Replacing residues in a nanobody against an acyl carrier protein

The target is an acyl carrier protein from Actinomycetes, a member of a family that carries growing chains during fatty acid and polyketide synthesis. Its sequence is: MNQTQQPSPSRTDGTDGPAGGHPAGGRPTAGAVTGWVLAFLAELLDVSPDEIDPATPLDELGVDSATVLVMCAGLAAEFGIPVRPRDVLDHFTADAVGEHLSAPLPAGV

The site is a largely helical surface with an adjoining loop, where hydrophobic side chains lie beside acidic ones. The nanobody starts from this sequence: QVQLVESGGGLVQPGGSLRLSCAASGRGFDGYAINWVRQPPGKGLEWVSGIGHVLGRKVYADSVEGRFTIIRDNDKKMVYLQMTSLKTEDTAVYYCAKDRRFGGRRPEDLDSEGQGTQVTVSS

Backbone model:
């Protein structure tokens, strides 16, 4: 599986946008995953990703179960990793998804 | 810090077709909507179309819907505007711009620094 890395700025600082590349070592960074989630939400909500607080619970942003399935498919396609609904539902902010999907896999999974 | 460069303009007859290109370089293309705006002679900027990054949602001004198609290639960092059934009213300088907000269809909400590309629809 290929993985991509793209940190996203949290506000209007404009430092980095998401990128399609991945870091050496094959795992996405937390910033790249968080940035992707913010870009997805921005398009869904018709706002800039710079306007979304990555700590806001996703249900407060209107994410429902159908949206979670779309997010999972998109994250899997972007980062080349399997993404289950629990990977989003149990980590229900853009930051939490980023941290979760960038973490090393535990032994015995 | 994204730089957007427009190309593909030219002279075309009414009813003709033309494809504009918007090439991005630098950082800040991924994650943001990209828009086409135009400036007809002697008039202000007019929003034409926009496209999102992740879902690829496409939106069009009423005056161009059904005739123009916006296309985004994220791997090549390109956005295109395929124009068909061109009318004299489509004559303008066309710019592509990064959306500071995805829904920022007003010209003051868009970052545009390119020189634009001239489209002239004339008999």
């Amino acid at each position: 599986m290929n993985q991509t890395q793209q940190p996203s700025p949290s506000r209007t600082d404009g430092t980095d946008g998401p990128a399609g590349g991945h870091p050496a070592g094959g795992r996405p960074t937390a910033g790249a995953v968080t940035g992707w989630v913010l870009a997805f939400l921005a398009e869904l909500l018709d706002v800039s990703p710079d306007e979304i607080d990555p700590a806001t619970p996703l249900d407060e942003l209107g994410v429902d179960s159908a949206t979670v399935l779309v997010m999972c498919a998109g994250l899997a396609a972007e980062f080349g990793i399997p993404v289950r609904p629990r990977d989003v539902l149990d980590h229900f902010t853009a930051d939490a998804v980023g941290e979760h999907l960038s973490a090393p896999l535990p032994a015995g999974v | 810090q994204v730089q957007l460069v427009e190309s593909g303009g030219g002279l075309v007859q009414p009813g003709g077709s033309l494809r504009l290109s918007c090439a991005a370089s630098g950082r800040g293309f991924d994650g943001y909507a990209i828009n086409w705006v135009r400036q007809p002679p002697g008039k202000g900027l007019e929003w034409v179309s926009g496209i999102g990054h992740v879902l690829g949602r496409k939106v069009y001004a009423d005056s161009v819907e059904g005739r123009f198609t916006i296309i985004r290639d994220n791997d090549k960092k390109m956005v295109y505007l395929q124009m068909t059934s061109l009318k004299t009213e489509d004559t303008a300088v066309y710019y592509c711009a990064k959306d500071r907000r995805f829904g920022g269809r007003r010209p003051e909400d868009l970052d545009s620094e390119g020189q634009g590309t001239q489209v002239t629809v004339s008999s």

All structures and binding outcomes here are predictions, with no affinity measurements behind them. Residues are numbered sequentially along each chain, without an antibody numbering scheme, and every replacement is made in the nanobody.

In the starting model, the backbone of nanobody residues His53 to Arg57, in the second binding loop (CDR2), hydrogen bonds to target Glu43. Within that stretch, Val54 rests against target Trp36, Ala39 and Phe40, and Leu55 against Phe40 and Glu43. In CDR1, Arg27 forms a salt bridge with target Asp16, and Tyr32 meets target Pro49 and Asp50. In CDR3, Phe102 lies against target Glu43, Asp46 and Val47, while the backbone of Gly103 hydrogen bonds to Asp46.

The first mutant, Asp30Ile/Arg100Lys, has much stronger predicted binding than the start. In CDR1, Asp30 touches target Ala19, whereas Ile30 sits against target Trp36 and Ala39, a sensible home for a hydrophobic side chain. In CDR3, Arg100 only grazes target Ser48 and Glu51, whereas Lys100 contacts Ser48 and forms a salt bridge with target Asp50. The nanobody also shifts: His53 gains packing with target Ala39 and Glu43, Leu55 reaches target Leu44, and Tyr32 loses its contacts. Either replacement could account for the gain, and both are carried forward.

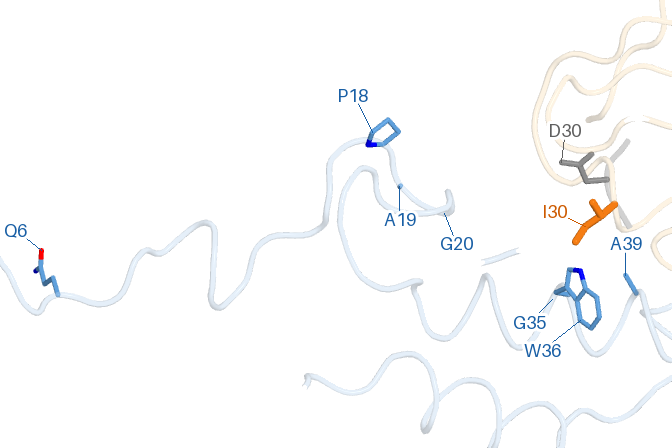
Asp30Ile is shown with the old side chain in gray, the new one in orange and target residues, including Ala19, Trp36 and Ala39, in blue. Only one of the repeated predictions is pictured each time, with dashes for its possible hydrogen bonds; the text counts only contacts that most of the models share.

With Ile30Gly/Ala33Ser, predicted binding is much weaker than in the best design so far. Glycine removes the side chain that covers target Trp36 and Ala39, while nanobody Ala33 has no consistent contact to lose. The mutant cannot be placed reliably on the target, so lost hydrophobic packing is only a likely explanation. Neither replacement is kept.

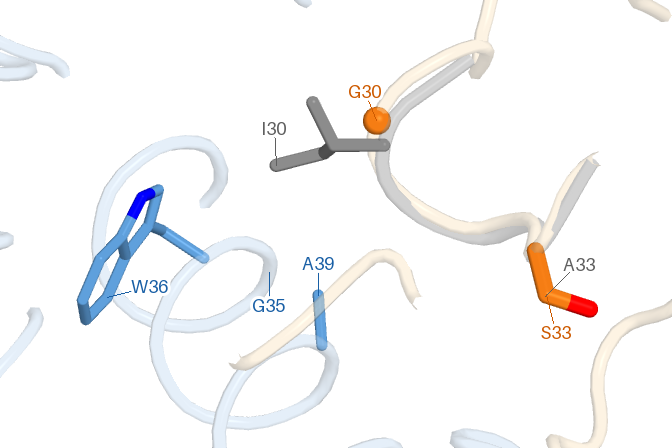
Ile30Gly/Ala33Ser is laid onto the earlier design's pose beside target Gly35, Trp36 and Ala39.

Lys100Arg/Gly103Arg leaves predicted binding essentially unchanged. Arg100 preserves the contact with target Ser48 and the salt bridge to Asp50, and also touches Pro49. Arg103 retains the backbone hydrogen bond to target Asp46 and adds packing and a salt bridge there. Extra contacts need not bring a net gain, perhaps because ordering a long, charged side chain and stripping away its water has a cost. The best design so far keeps Lys100 and Gly103.

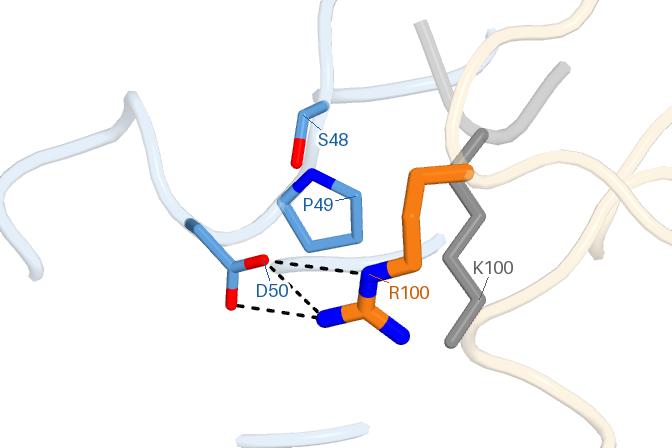
Lys100Arg is shown with target Ser48, Pro49 and Asp50.

Next comes Phe102Met/Gly103Asp, and the modelled interface deteriorates sharply. In the best design so far, Phe102 only brushes target Asp46, to which the Gly103 backbone hydrogen bonds. An aspartate at 103 would bring a negative charge next to that acid. Repulsion is a reasonable inference, although the mutant has no dependable pose and the methionine may contribute. The pair is dropped.

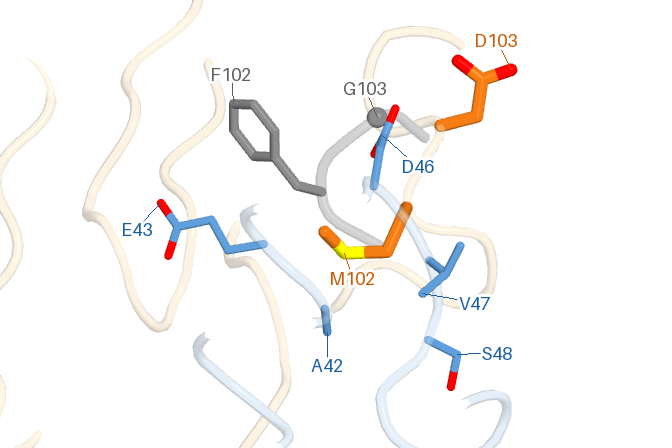
Phe102Met/Gly103Asp is overlaid on the earlier design's pose near target Glu43, Asp46 and Val47.

The single replacement Lys100Phe makes predicted binding much weaker. Phe100 lies against target Ser48 and Pro49, but it cannot form the lysine's salt bridge to Asp50, and the nanobody shifts. Since arginine can also make that bridge, the position appears to need positive charge more than bulk. Lysine stays.

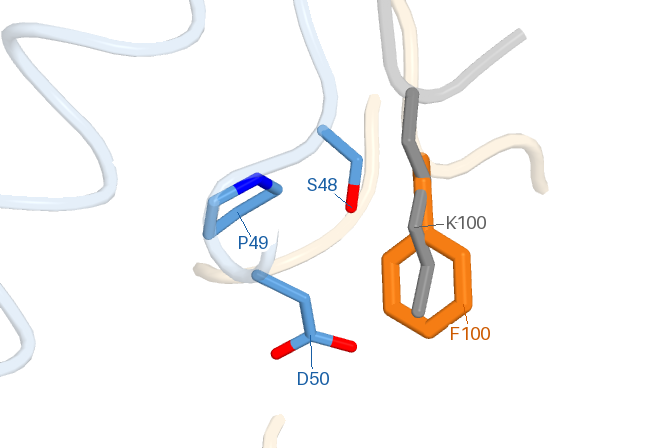
Lys100Phe appears beside target Ser48, Pro49 and Asp50.

For His53Gly, in CDR2, predicted binding is far weaker. The histidine fits against target Ala39, Ala42 and Glu43 while its backbone hydrogen bonds to Glu43. With glycine, no reliable arrangement of the complex emerges. Removing the side chain probably sacrifices the packing and may also loosen the loop, so His53 is retained.

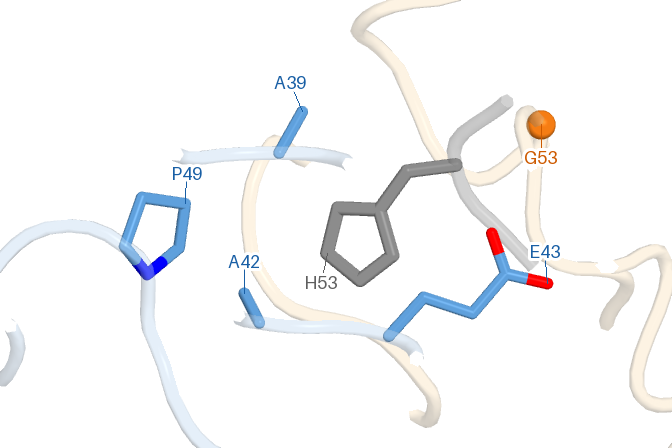
His53Gly is shown with target Ala39, Ala42, Glu43 and Pro49.

Combining replacements as Ala33Ser/His53Gly also gives much weaker predicted binding than the best design so far. Nanobody Ala33 makes no lasting contact, and a serine there evidently does not make up for losing the histidine's fit against the target helix. The mutant's placement is again uncertain, and it is set aside.

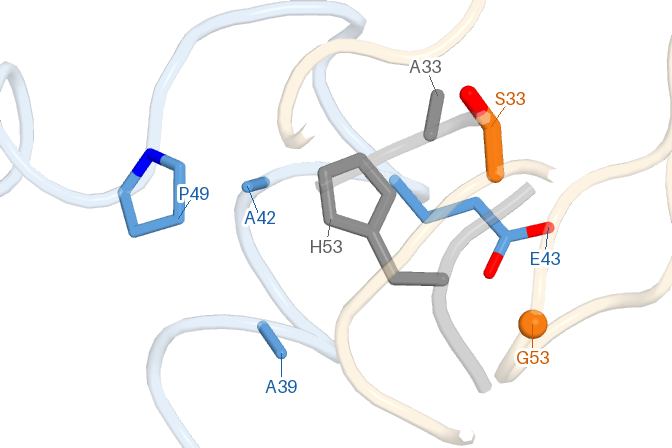
Ala33Ser/His53Gly is drawn with target Ala39, Ala42, Glu43 and Pro49.

In Val54Phe/Leu55Ile, the modelled interface deteriorates greatly. Val54 and Leu55 together cover target Trp36, Ala39, Phe40 and Leu44, and their backbones engage Glu43. Both new residues are hydrophobic, but phenylalanine is much larger than valine, and isoleucine branches closer to the backbone than leucine. Shape therefore seems to matter here, though without a trustworthy pose or separate mutants neither replacement can be singled out. Valine and leucine remain.

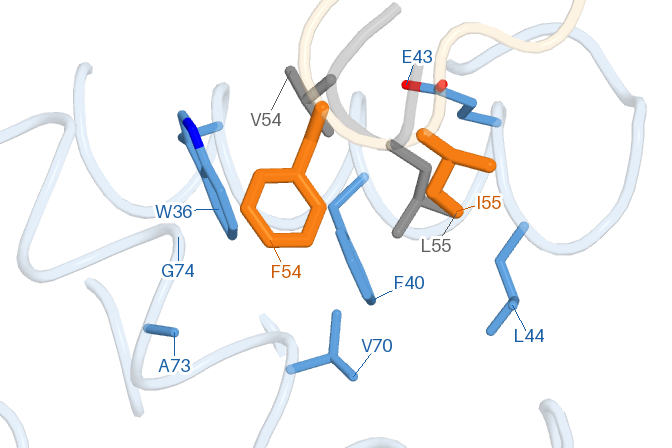
Val54Phe/Leu55Ile is shown among target residues including Trp36, Phe40, Glu43 and Leu44.

Gly52His yields far weaker predicted binding. Gly52 lies just before the CDR2 stretch that holds target Glu43 and makes only glancing contact with that glutamate. A histidine ring may crowd this spot, but the model offers no firm placement to confirm it. The replacement is not kept.

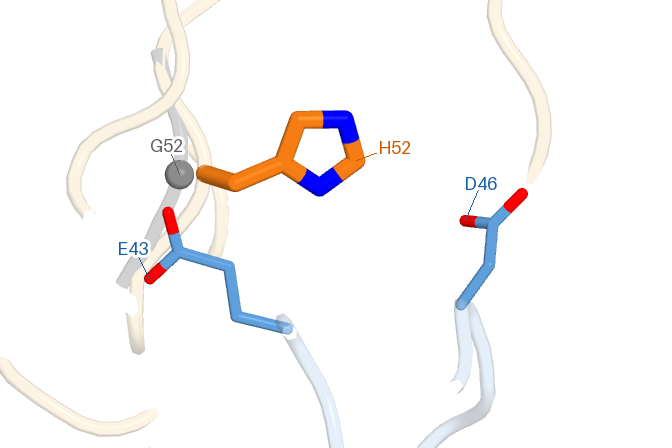
Gly52His is laid onto the earlier design's pose next to target Glu43 and Asp46.

With Gly52Ser at the same position, predicted binding is again much weaker. Serine touches target Glu43 and hydrogen bonds to it, but the nanobody shifts. Its Gly56 and Arg57 lose their backbone hydrogen bonds to Glu43, and Leu55 parts from target Leu44. A new bond can thus come at the expense of an existing network. Both mutants at 52 suggest that the loop needs glycine's small size or backbone freedom, and glycine stays.

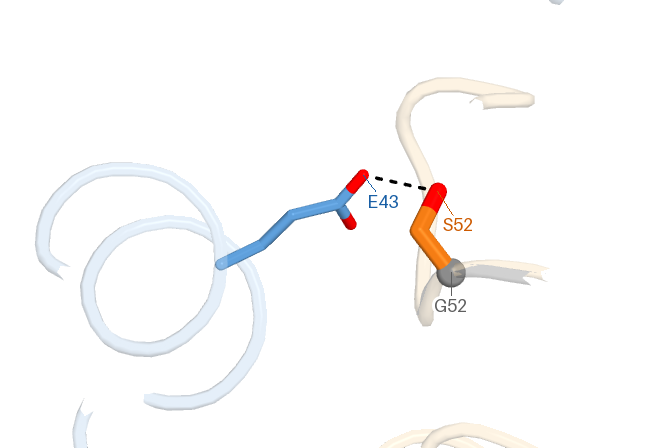
Gly52Ser is shown at target Glu43, with the old binder laid onto the new pose.

His53Gly/Lys100Arg causes a large deterioration of the modelled interface. Arginine could in principle preserve the lysine's salt bridge to target Asp50, but no reliable pose is available to show it. Losing the histidine's contacts with target Ala39, Ala42 and Glu43 is the likelier cause, because His53Gly alone has a similar effect. The best design so far is unchanged.

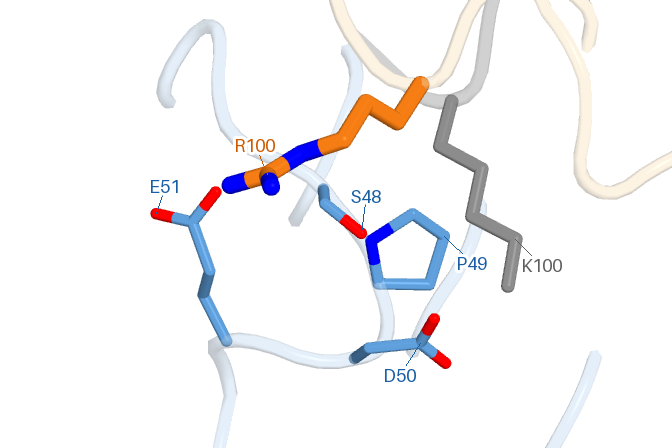
Lys100Arg is shown on the earlier design's pose with target Ser48, Pro49, Asp50 and Glu51.

For Gly31Phe/Lys100Arg, predicted binding is stronger. Gly31, in CDR1, scarcely reaches target Pro49, whereas the phenylalanine rests against both Gly35 and Pro49 of the target. Glycine and proline offer surfaces that suit a flat aromatic ring. Arg100 keeps the lysine's contact with target Ser48 and its salt bridge to Asp50. The new packing makes Phe31 the more plausible source of the gain, although it is not tested alone. Both replacements enter the best design so far.

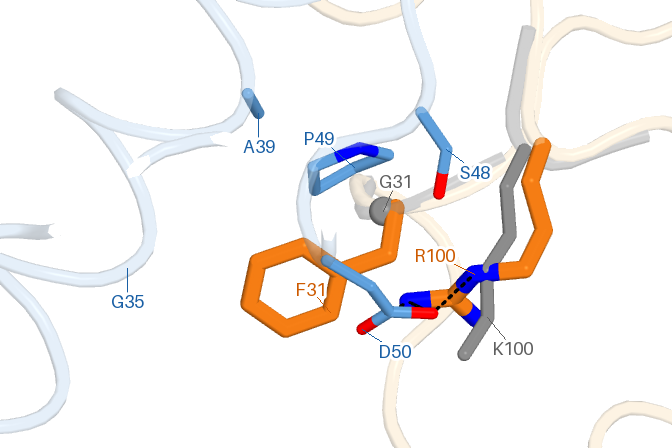
Gly31Phe/Lys100Arg is shown with target Gly35, Ala39, Ser48, Pro49 and Asp50.

Gly104Asn, in CDR3, improves the modelled interface. Neither the glycine nor the asparagine makes a persistent contact with the target, so the contacts do not explain the result. An effect on the loop's conformation is possible, but remains a guess. Asn104 is carried forward.

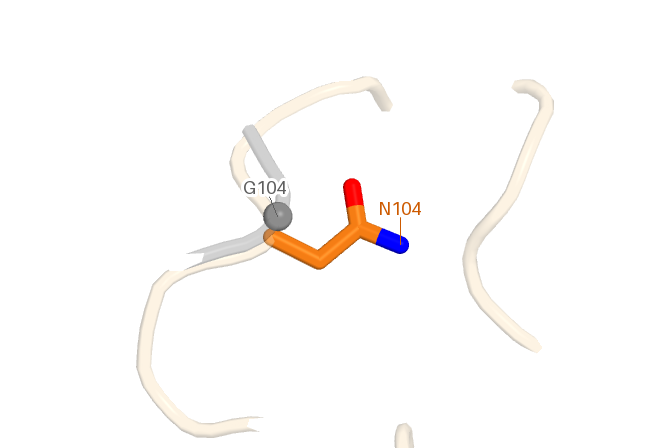
Gly104Asn is shown with no target residue near enough to draw.

On this background, His53Gly/Asp109Glu has much weaker predicted binding. Gly53 keeps the backbone hydrogen bond to target Glu43 but lacks the histidine's packing, and nanobody residue 109 has no stable contact in either form. As the nanobody shifts, Phe31 moves from target Pro49 to Trp36 and Ala39, Ile30 loses target Ala39, and Arg100 loses its packing with target Ser48. This suggests that the His53 side chain helps to seat the other loops as well. The mutant is discarded.

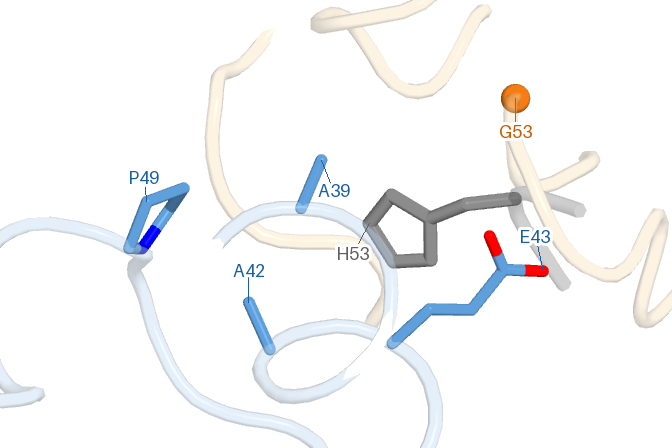
His53Gly appears alongside target Ala39, Ala42, Glu43 and Pro49.

With Phe31Leu/His53Gly, the modelled interface deteriorates markedly. Where Phe31 rests on target Gly35 and Pro49, leucine only skims Gly35, Trp36 and Ala39. Gly53 again keeps just its backbone bond to target Glu43. In the shifted complex, Arg100 trades target Ser48 for Pro49, Phe102 gains target Glu43, and Ile30 loses target Ala39. Since His53Gly is damaging by itself, the leucine's share is unclear. Neither is adopted.

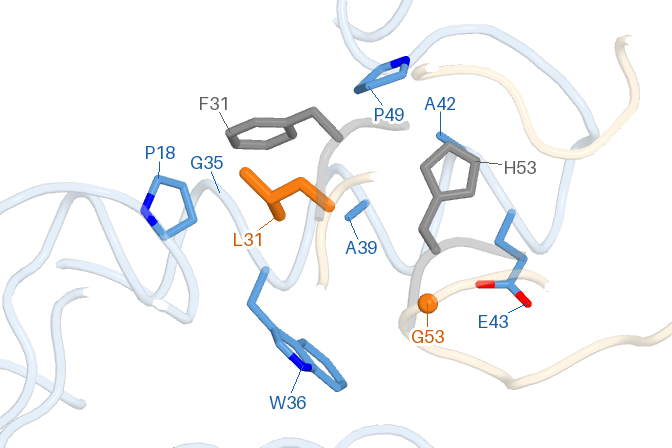
Phe31Leu/His53Gly is shown with target residues including Gly35, Trp36, Ala39, Glu43 and Pro49.

Phe31Ser/Leu55Tyr gives far weaker predicted binding than the best design so far, and the nanobody docks in a different way. Ser31 gives up the ring's contacts with target Gly35 and Pro49 and instead hydrogen bonds with target Glu51, Asp53 and Thr56. Tyr55 touches target Gly62, in place of the leucine's contacts with Phe40, Glu43 and Leu44. Making both hydrophobic positions more polar, and changing their sizes, probably undermines the original fit. The pair is not kept.

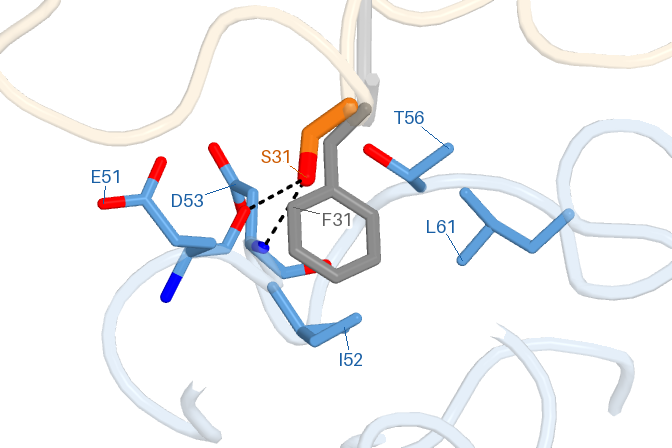
Phe31Ser is shown near target Glu51, Asp53 and Thr56, with the old binder laid onto the new pose.

The best design overall is Asp30Ile/Gly31Phe/Gly104Asn, with position 100 back at its original arginine. Its predicted binding is much stronger than that of the start, and its interface is modelled with confidence. Its sequence is: QVQLVESGGGLVQPGGSLRLSCAASGRGFIFYAINWVRQPPGKGLEWVSGIGHVLGRKVYADSVEGRFTIIRDNDKKMVYLQMTSLKTEDTAVYYCAKDRRFGNRRPEDLDSEGQGTQVTVSS

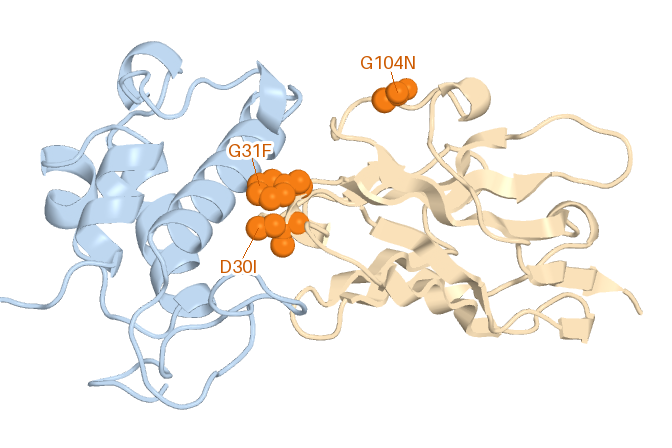
The whole final complex is shown with the target in pale blue, the binder in pale orange and the side chains that differ from the start as orange spheres.

Against this target, the predictions favor a binder whose CDR2 backbone, from 53 to 57, holds target Glu43. They favor glycine at 52, histidine at 53 against the helix, and Val54 and Leu55 over the hydrophobic patch of target Trp36, Ala39, Phe40 and Leu44. In CDR1, the preferred combination is an aliphatic Ile30 on target Trp36 and Ala39 with an aromatic Phe31 on Gly35 and Pro49. In CDR3, positive charge suits the target's acids: lysine or arginine at 100 pairs with target Asp50, and Arg101 pairs with target Asp46, which also hydrogen bonds to the Gly103 backbone. Asparagine is favored at 104 for reasons the contacts do not reveal.

The predictions argue against adding a side chain at binder position 52, removing the one at 53, or losing the charge at 100. On the less direct evidence of paired replacements, they also discourage stripping the hydrophobic side chains from 30 and 31, reshaping 54 and 55, and placing an acid at 103 beside target Asp46.